Scientist: The target is a DUF2019 domain-containing protein from Bacteroidota: MTKRLEISRTEIEEKFLQHSVQHGVLYVNGDYKKANKLHKELHNLYNHAKEQREEELFSEMLDNPDEYVKLWAAIFTLKSKPDIAENILKKLSTNSKVKMTASATLHLWKEGKLELLL

The starting binder is a nanobody, numbered sequentially rather than by an antibody scheme: QVQLQESGGGLVQAGGSLRLSCTTSGLTFIIFDMSWFRQAPGEEREFVGAIRWGGDGTDYADSVKGRFTISRDNAKNTFYLQMNSLKTEDTAVYYCAAGVLSIDSEARWYAYWGQGTQVTVSS

Modelled complex:
């Protein structure tokens, strides 16, 4: 018997906040195995939010003070609100602890190659 | 536009060494994580190792730990795979790949790929 996974909006938000920060720390420190696992978890959260029509929660996170949260919130907002998300990524790419990642993400998005994350 | 090109492949005896290079071009600034993969005939592409562009983070597949070393020369926009103590099972086409946010064994997570360079280890 297959159980369906049901995730409340609140649980998506809590896991997104936790996973985006954890991914950021692990990625910067070069722990790729753990960072890869968290990337897959974030990808799954994004898909759950889309299936449940809760993806607006990511754009609500764009002004979060944590730069790792801002990064992931912008990534997950790119398709729905590209102008706003691109502006956040541009700001992160100039003076933040995620500047290299934000620059690479924006580059991939503008070349139409960001499908890997979404 | 990022373009990747591998070089340094060839024929080597078991126990020998080779150094592969991956040169990036099309940008004045390299901002991607770099990974090495390999593929033997009839097998799936296998993760070899990765290095983060901005830090000292590296990771290796268990099958190559202690024998292979990934490094980079930022002045030349070049990434290296130093392969020591080579075994016949290391025979494969070696690819460099570039991505962001995470690198794992699945090819779908990489945006850019080189054309590959053949490494053949003879007994």
């Amino acid at each position: 018997m297959t159980k369906r996974l049901e995730i409340s909006r609140t649980e998506i938000e809590e896991k997104f906040l936790q996973h985006s920060v954890q991914h950021g720390v692990l990625y910067v420190n070069g722990d790729y195995k753990k960072a890869n696992k968290l990337h897959k978890e974030l990808h799954n959260l994004y898909n759950h939010a889309k299936e449940q029509r809760e993806e607006e929660l990511f754009s609500e996170m764009l002004d979060n003070p944590d730069e790792y949260v801002k990064l992931w919130a912008a990534i997950f907002t790119l398709k729905s609100k590209p102008d706003i998300a691109e502006n956040i990524l541009k700001k992160l790419s100039t003076n933040s602890k995620v500047k290299m990642t934000a620059s690479a993400t924006l580059h991939l998005w503008k070349e139409g190659k960001l499908e890997l994350l979404l | 536009q990022v373009q990747l090109q591998e070089s340094g492949g060839g024929l080597v005896q078991a126990g020998g060494s080779l150094r592969l290079s991956c040169t990036t071009s099309g940008l004045t600034f390299i901002i991607f994580d770099m990974s090495w993969f390999r593929q033997a005939p009839g097998e799936e592409r296998e993760f070899v190792g990765a290095i983060r562009w901005g830090g000292d983070g590296t990771d290796y597949a268990d099958s190559v730990k202690g024998r292979f070393t990934i490094s980079r020369d930022n002045a030349k926009n070049t990434f290296y795979l130093q392969m020591n103590s080579l075994k016949t099972e290391d025979t494969a086409v070696y690819y460099c790949a570039a991505g962001v946010l995470s690198i794992d064994s699945e090819a779908r997570w990489y945006a850019y790929w080189g054309q590959g360079t053949q490494v053949t280890v003879s007994s």

How does it sit?

Colleague: The structures and binding changes here are all computed, not measured. The three CDR loops lie against target helices. CDR1 meets the target's Tyr27 and the stretch from Met100 to Leu108, while CDR2 reaches its Val28, Tyr32 and Met100. CDR3 sets Leu101 against target Trp72 and Tyr112 against target Leu108 and Lys113.

Scientist: What does R52S do in CDR2?

Colleague: It is predicted to boost binding. Arg52 lies against target Val28 and Tyr32 and hydrogen-bonds to the Val28 backbone. Serine keeps the Tyr32 contact and adds a hydrogen bond to it, so a compact polar group may fit more easily. This variant becomes the working design.

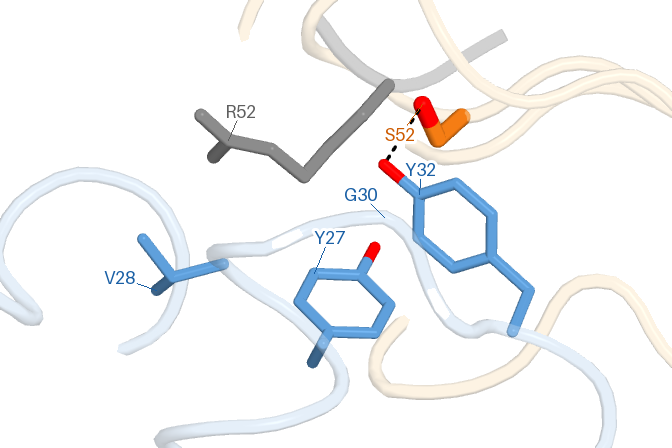
R52S is shown with the old side chain gray, the new one orange, and target Tyr27, Val28 and Tyr32 blue. Each close-up shows one of several predicted models, with close polar atoms joined by dashes; the discussion ignores those that don't recur across predictions.

Scientist: And W109Y in CDR3?

Colleague: The calculation disfavors it. Trp109 rests against target His39 and His43, whereas tyrosine meets His39 and Leu117. The broader indole may cover this surface better, and tryptophan stays.

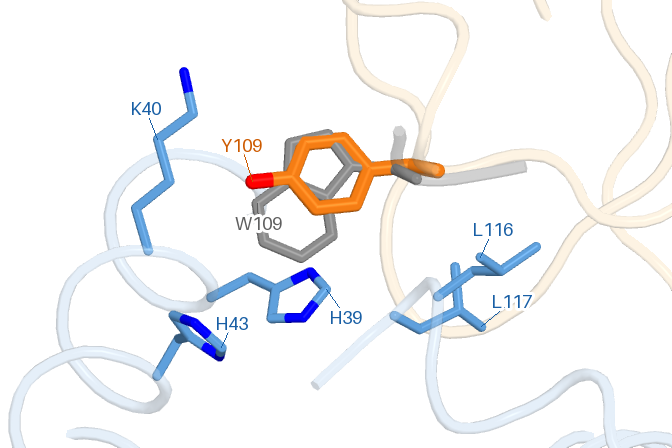
W109Y is shown with target His39, His43 and Leu117.

Scientist: What about I31D/W53N, across CDR1 and CDR2?

Colleague: That is a predicted gain, and both substitutions carry forward. Asp31 keeps isoleucine's contacts with target Met100, Ser103 and Ala104, adding a hydrogen bond to Ser103. Asn53 gives up tryptophan's contact with target Tyr27, stays against Met100 and hydrogen-bonds to Thr101. Polar partners seem to suit these two target hydroxyls, though this variant cannot apportion the credit.

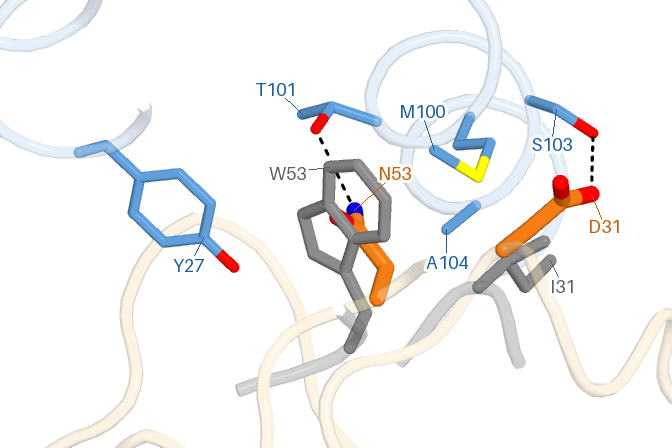
I31D/W53N is shown with target Tyr27, Met100, Thr101 and Ser103.

Scientist: How does D33E fare in CDR1?

Colleague: It is favored by the calculation and joins the working design. Both acids hydrogen-bond to target Tyr27, but glutamate also lies against it. The extra methylene plausibly adds contact while preserving the carboxylate.

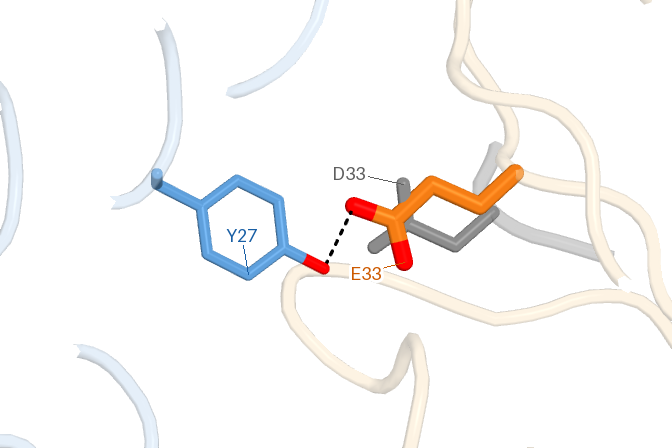
D33E is shown beside target Tyr27.

Scientist: And its neighbor, F32V?

Colleague: That brings a large predicted loss. Phe32 sits against target Ala104 and His107, and a short, branched valine probably cannot replace its ring. The variant has no reliably modelled placement, so its contacts are unknown.

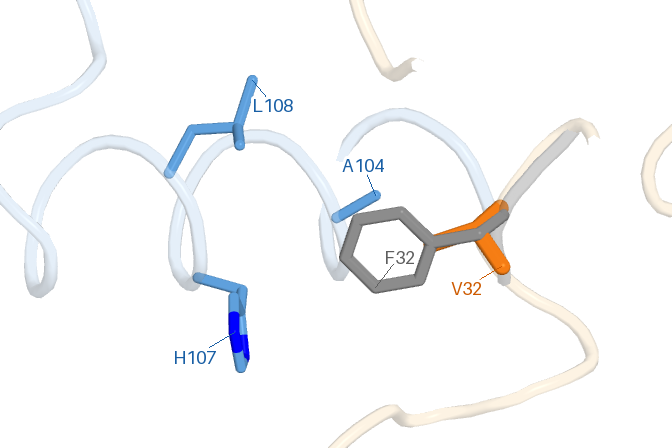
F32V is laid onto the earlier design's pose beside target Ala104, His107 and Leu108.

Scientist: What happens with I30R/E33Q, both in CDR1?

Colleague: The pair is predicted to diminish binding. Ile30 contacts target Met100, which arginine only grazes. Gln33 loses glutamate's hydrogen bond to target Tyr27 and hardly reaches that residue. Either loss could be responsible, and neither substitution is kept.

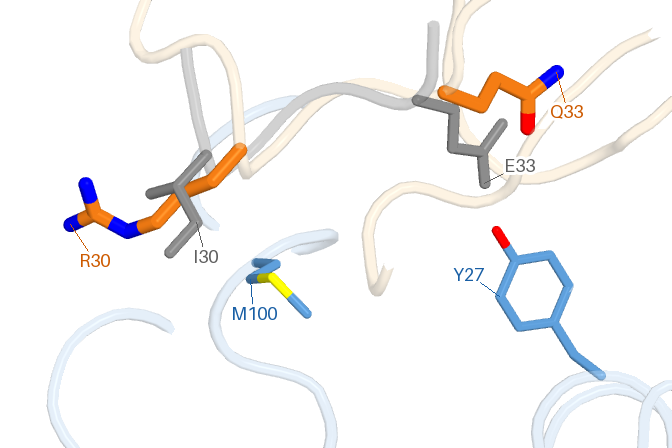
I30R/E33Q is shown with target Tyr27 and Met100.

Scientist: And I30E/D104Y?

Colleague: It comes out as a predicted loss. Glu30 all but loses isoleucine's contact with target Met100. In CDR3, Asp104 has a salt bridge to target Lys33 and a backbone hydrogen bond to Asn36. Tyrosine trades these for contact with target Asn36 and His39, including a hydrogen bond to the histidine. That may be a poor exchange, but its effect cannot be separated from Glu30's.

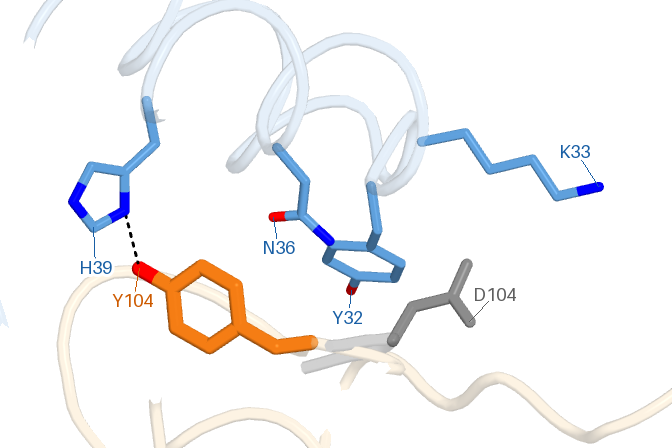
D104Y is shown with target Lys33, Asn36 and His39.

Scientist: What does G57P do in CDR2?

Colleague: The calculation strongly disfavors it. Either residue only skims target Tyr32, so direct contact explains little. Elsewhere, binder Asn53 loses its hydrogen bond to target Thr101, and binder Asp59 leaves target Tyr32. Proline may forbid a loop shape that flexible glycine allows.

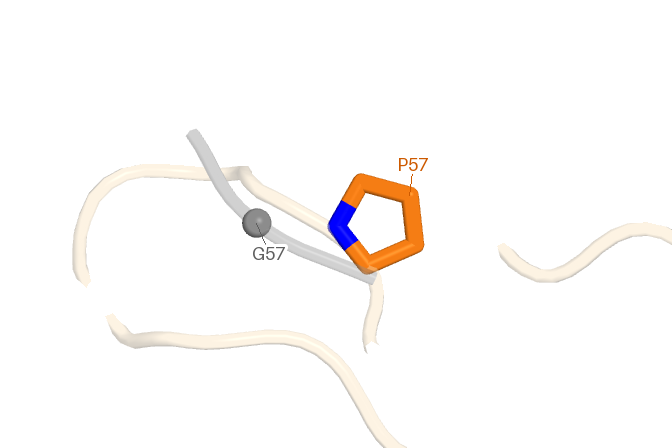
G57P is shown with the old binder laid onto the new pose and no target residue close enough to draw.

Scientist: How about D31F/N53W?

Colleague: Binding is predicted to diminish sharply. Phe31 touches target Met100, Ser103 and Ala104, and Trp53 touches Met100, but the hydrogen bonds to Ser103 and Thr101 disappear. Aromatic bulk apparently does not make up for those polar partners.

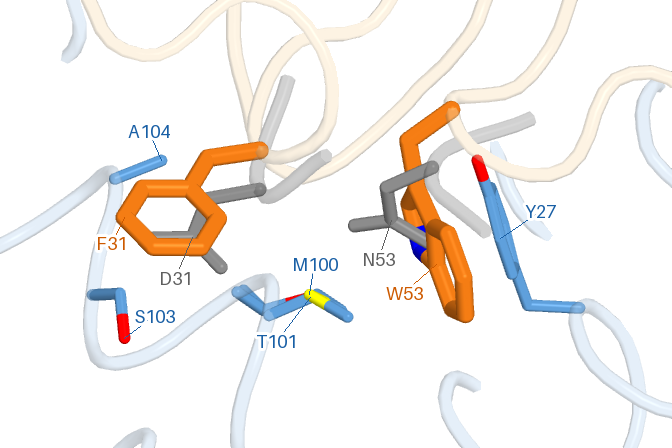
D31F/N53W is shown with target Met100, Thr101, Ser103 and Ala104.

Scientist: And G54K/I103T, in CDR2 and CDR3?

Colleague: The predicted loss is large, with no dependable pose to inspect. In the working design, Gly54 brushes target Met100, while Ile103 lies against target Tyr27 and Tyr32 and makes backbone hydrogen bonds to Tyr27 and Asn36. Lysine might strain the loop, or threonine might cover the rings poorly; the cause is unresolved.

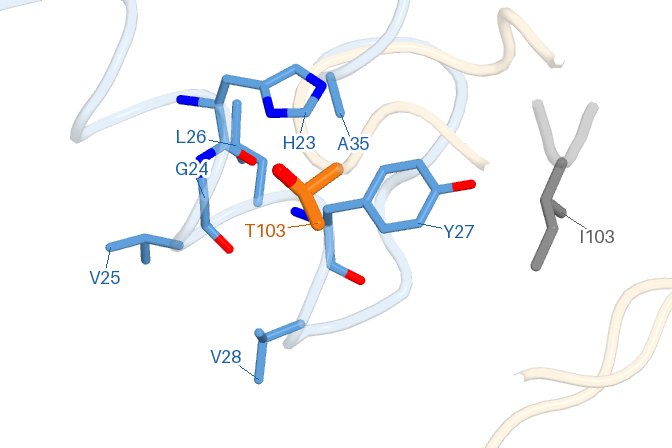
I103T is laid onto the earlier design's pose near target His23, Tyr27 and Ala35.

Scientist: What about G26L/V100A?

Colleague: The pair is disfavored by the calculation. In CDR1, position 26 scarcely reaches target His107 with either residue. In CDR3, Val100 nestles against target Ala104, Leu108 and Leu117, which alanine only brushes. An underfilled hydrophobic patch is plausible, although losing the glycine could also matter.

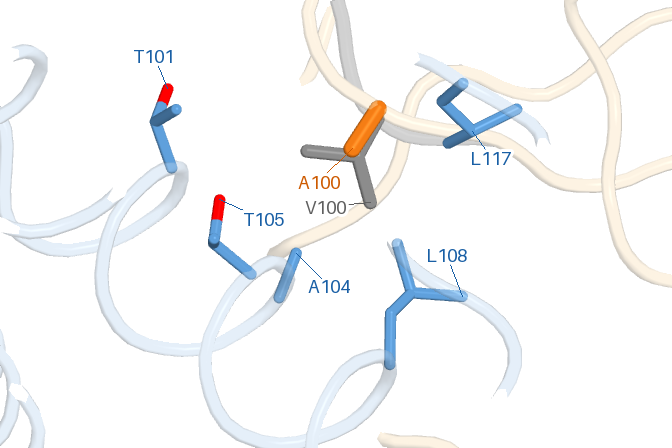
V100A is shown with target Ala104, Leu108 and Leu117.

Scientist: What does N53W do alone?

Colleague: It gives a large predicted loss. Both residues contact target Met100, but only asparagine hydrogen-bonds to Thr101. This isolates the preference for Asn53 over tryptophan, probably reflecting that bond, its smaller size, or both.

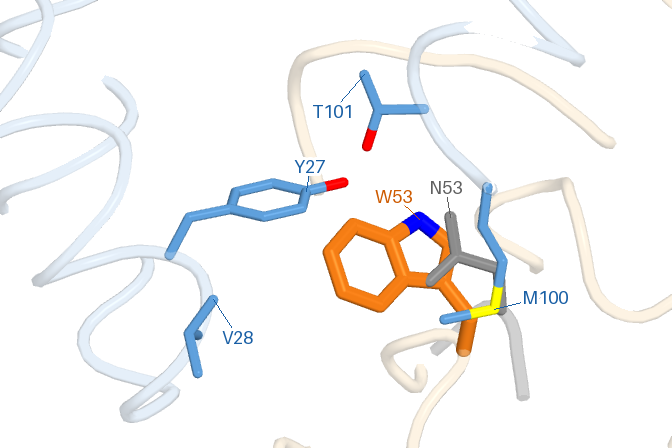
N53W is shown with target Tyr27, Met100 and Thr101.

Scientist: And D31N alone?

Colleague: It is predicted to diminish binding. Asparagine stays against target Met100 but loses the hydrogen bond to Ser103. The two side chains are similar in size, which suggests that the carboxylate is the better acceptor for this hydroxyl.

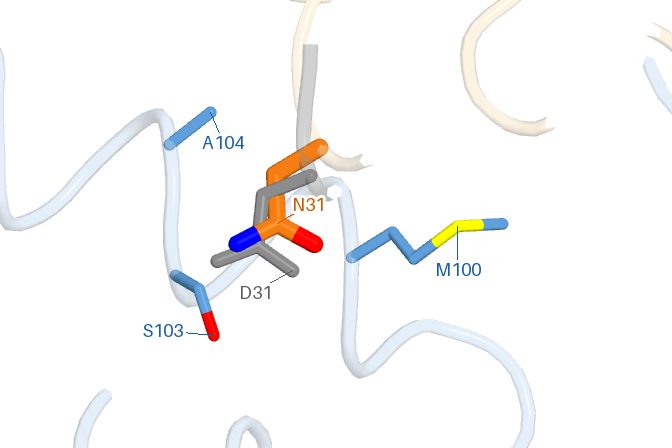
D31N is shown with target Met100, Ser103 and Ala104.

Scientist: How does F32Y fare?

Colleague: The calculation disfavors it. Phenylalanine rests against target Ala104 and His107; tyrosine contacts Ala104 and Leu108 and hydrogen-bonds to His107 and the Ala104 backbone. Those bonds may not repay the cost of stripping water from the hydroxyl. Contacts also shift elsewhere, with binder Val100 leaving target Leu117.

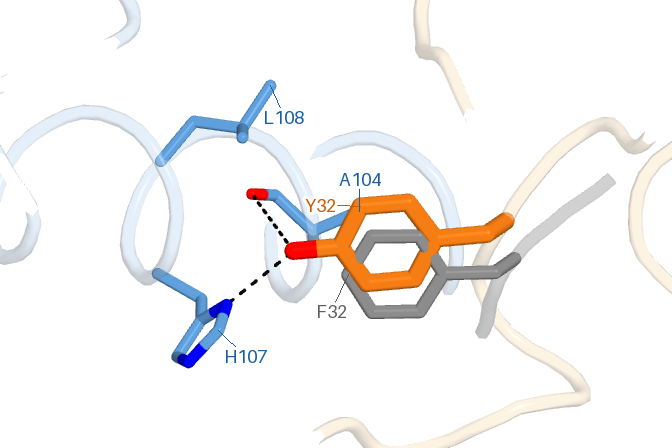
F32Y is shown with target Ala104, His107 and Leu108.

Scientist: What about I103F?

Colleague: That is a predicted loss. Phenylalanine keeps the contact with target Tyr32 and the backbone hydrogen bond to Asn36, but loses both of isoleucine's interactions with Tyr27. A branched aliphatic shape seems to fit these tyrosines better than another ring.

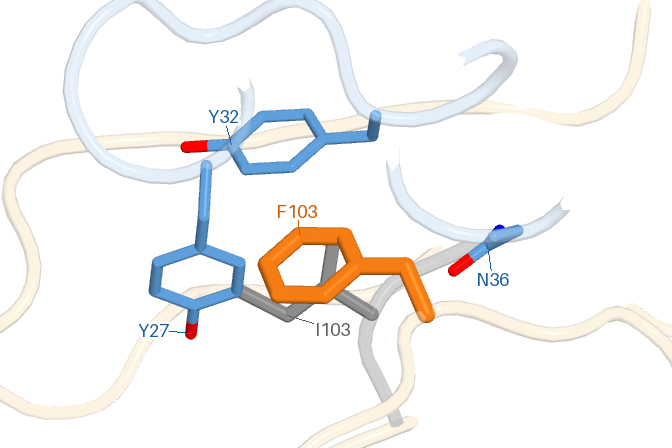
I103F is shown with target Tyr27, Tyr32 and Asn36.

Scientist: And Y112D in CDR3?

Colleague: It is predicted to diminish binding greatly. Tyr112 hydrogen-bonds to target His107 and Glu111 and lies against His107, Leu108 and Lys113. Aspartate lacks that reach and might be repelled by Glu111, though the variant's placement is too uncertain to tell.

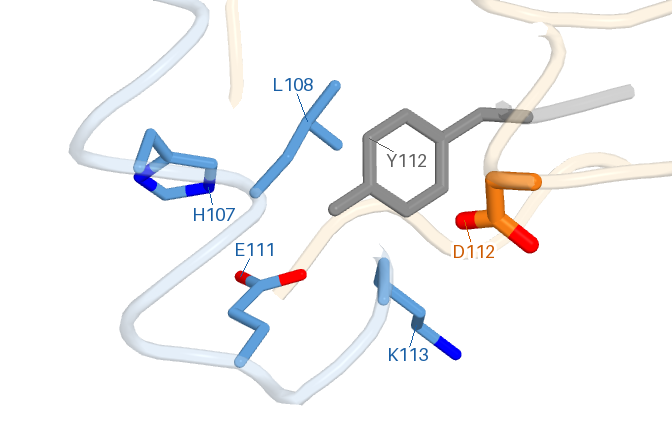
Y112D is laid onto the earlier design's pose beside target His107, Leu108, Glu111 and Lys113.

Scientist: Which design is best overall?

Colleague: The one carrying I31D/D33E/R52S/W53N, a large predicted gain over the start, with a confidently modelled interface: QVQLQESGGGLVQAGGSLRLSCTTSGLTFIDFEMSWFRQAPGEEREFVGAISNGGDGTDYADSVKGRFTISRDNAKNTFYLQMNSLKTEDTAVYYCAAGVLSIDSEARWYAYWGQGTQVTVSS

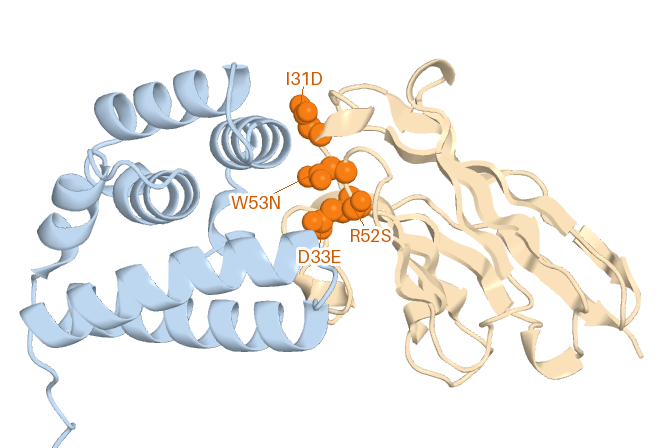
The final complex shows the target in pale blue, the binder in pale orange, and side chains that differ from the start as orange spheres.

Scientist: So what does this target want from a binder?

Colleague: The predictions favor polar partners for its hydroxyls: binder Asp31 for target Ser103, Asn53 for target Thr101, and Glu33 for target Tyr27. They also prefer serine to arginine at binder position 52, although its hydrogen bond does not persist in the final model.

They favor keeping the binder's aromatic Phe32 and Tyr112 beside target His107, and its branched Ile103 against target Tyr27 and Tyr32. The binder's hydrophobic Ile30 and Val100 and acidic Asp104 look useful too, but that evidence comes from paired substitutions. Binder Leu101 sits centrally, though no variant tests it.

The calculation argues most strongly against shrinking the binder's aromatics at 32 and 112, placing tryptophan at 53, or putting proline at 57. Even added hydrogen bonds, as with F32Y, need not bring a predicted gain.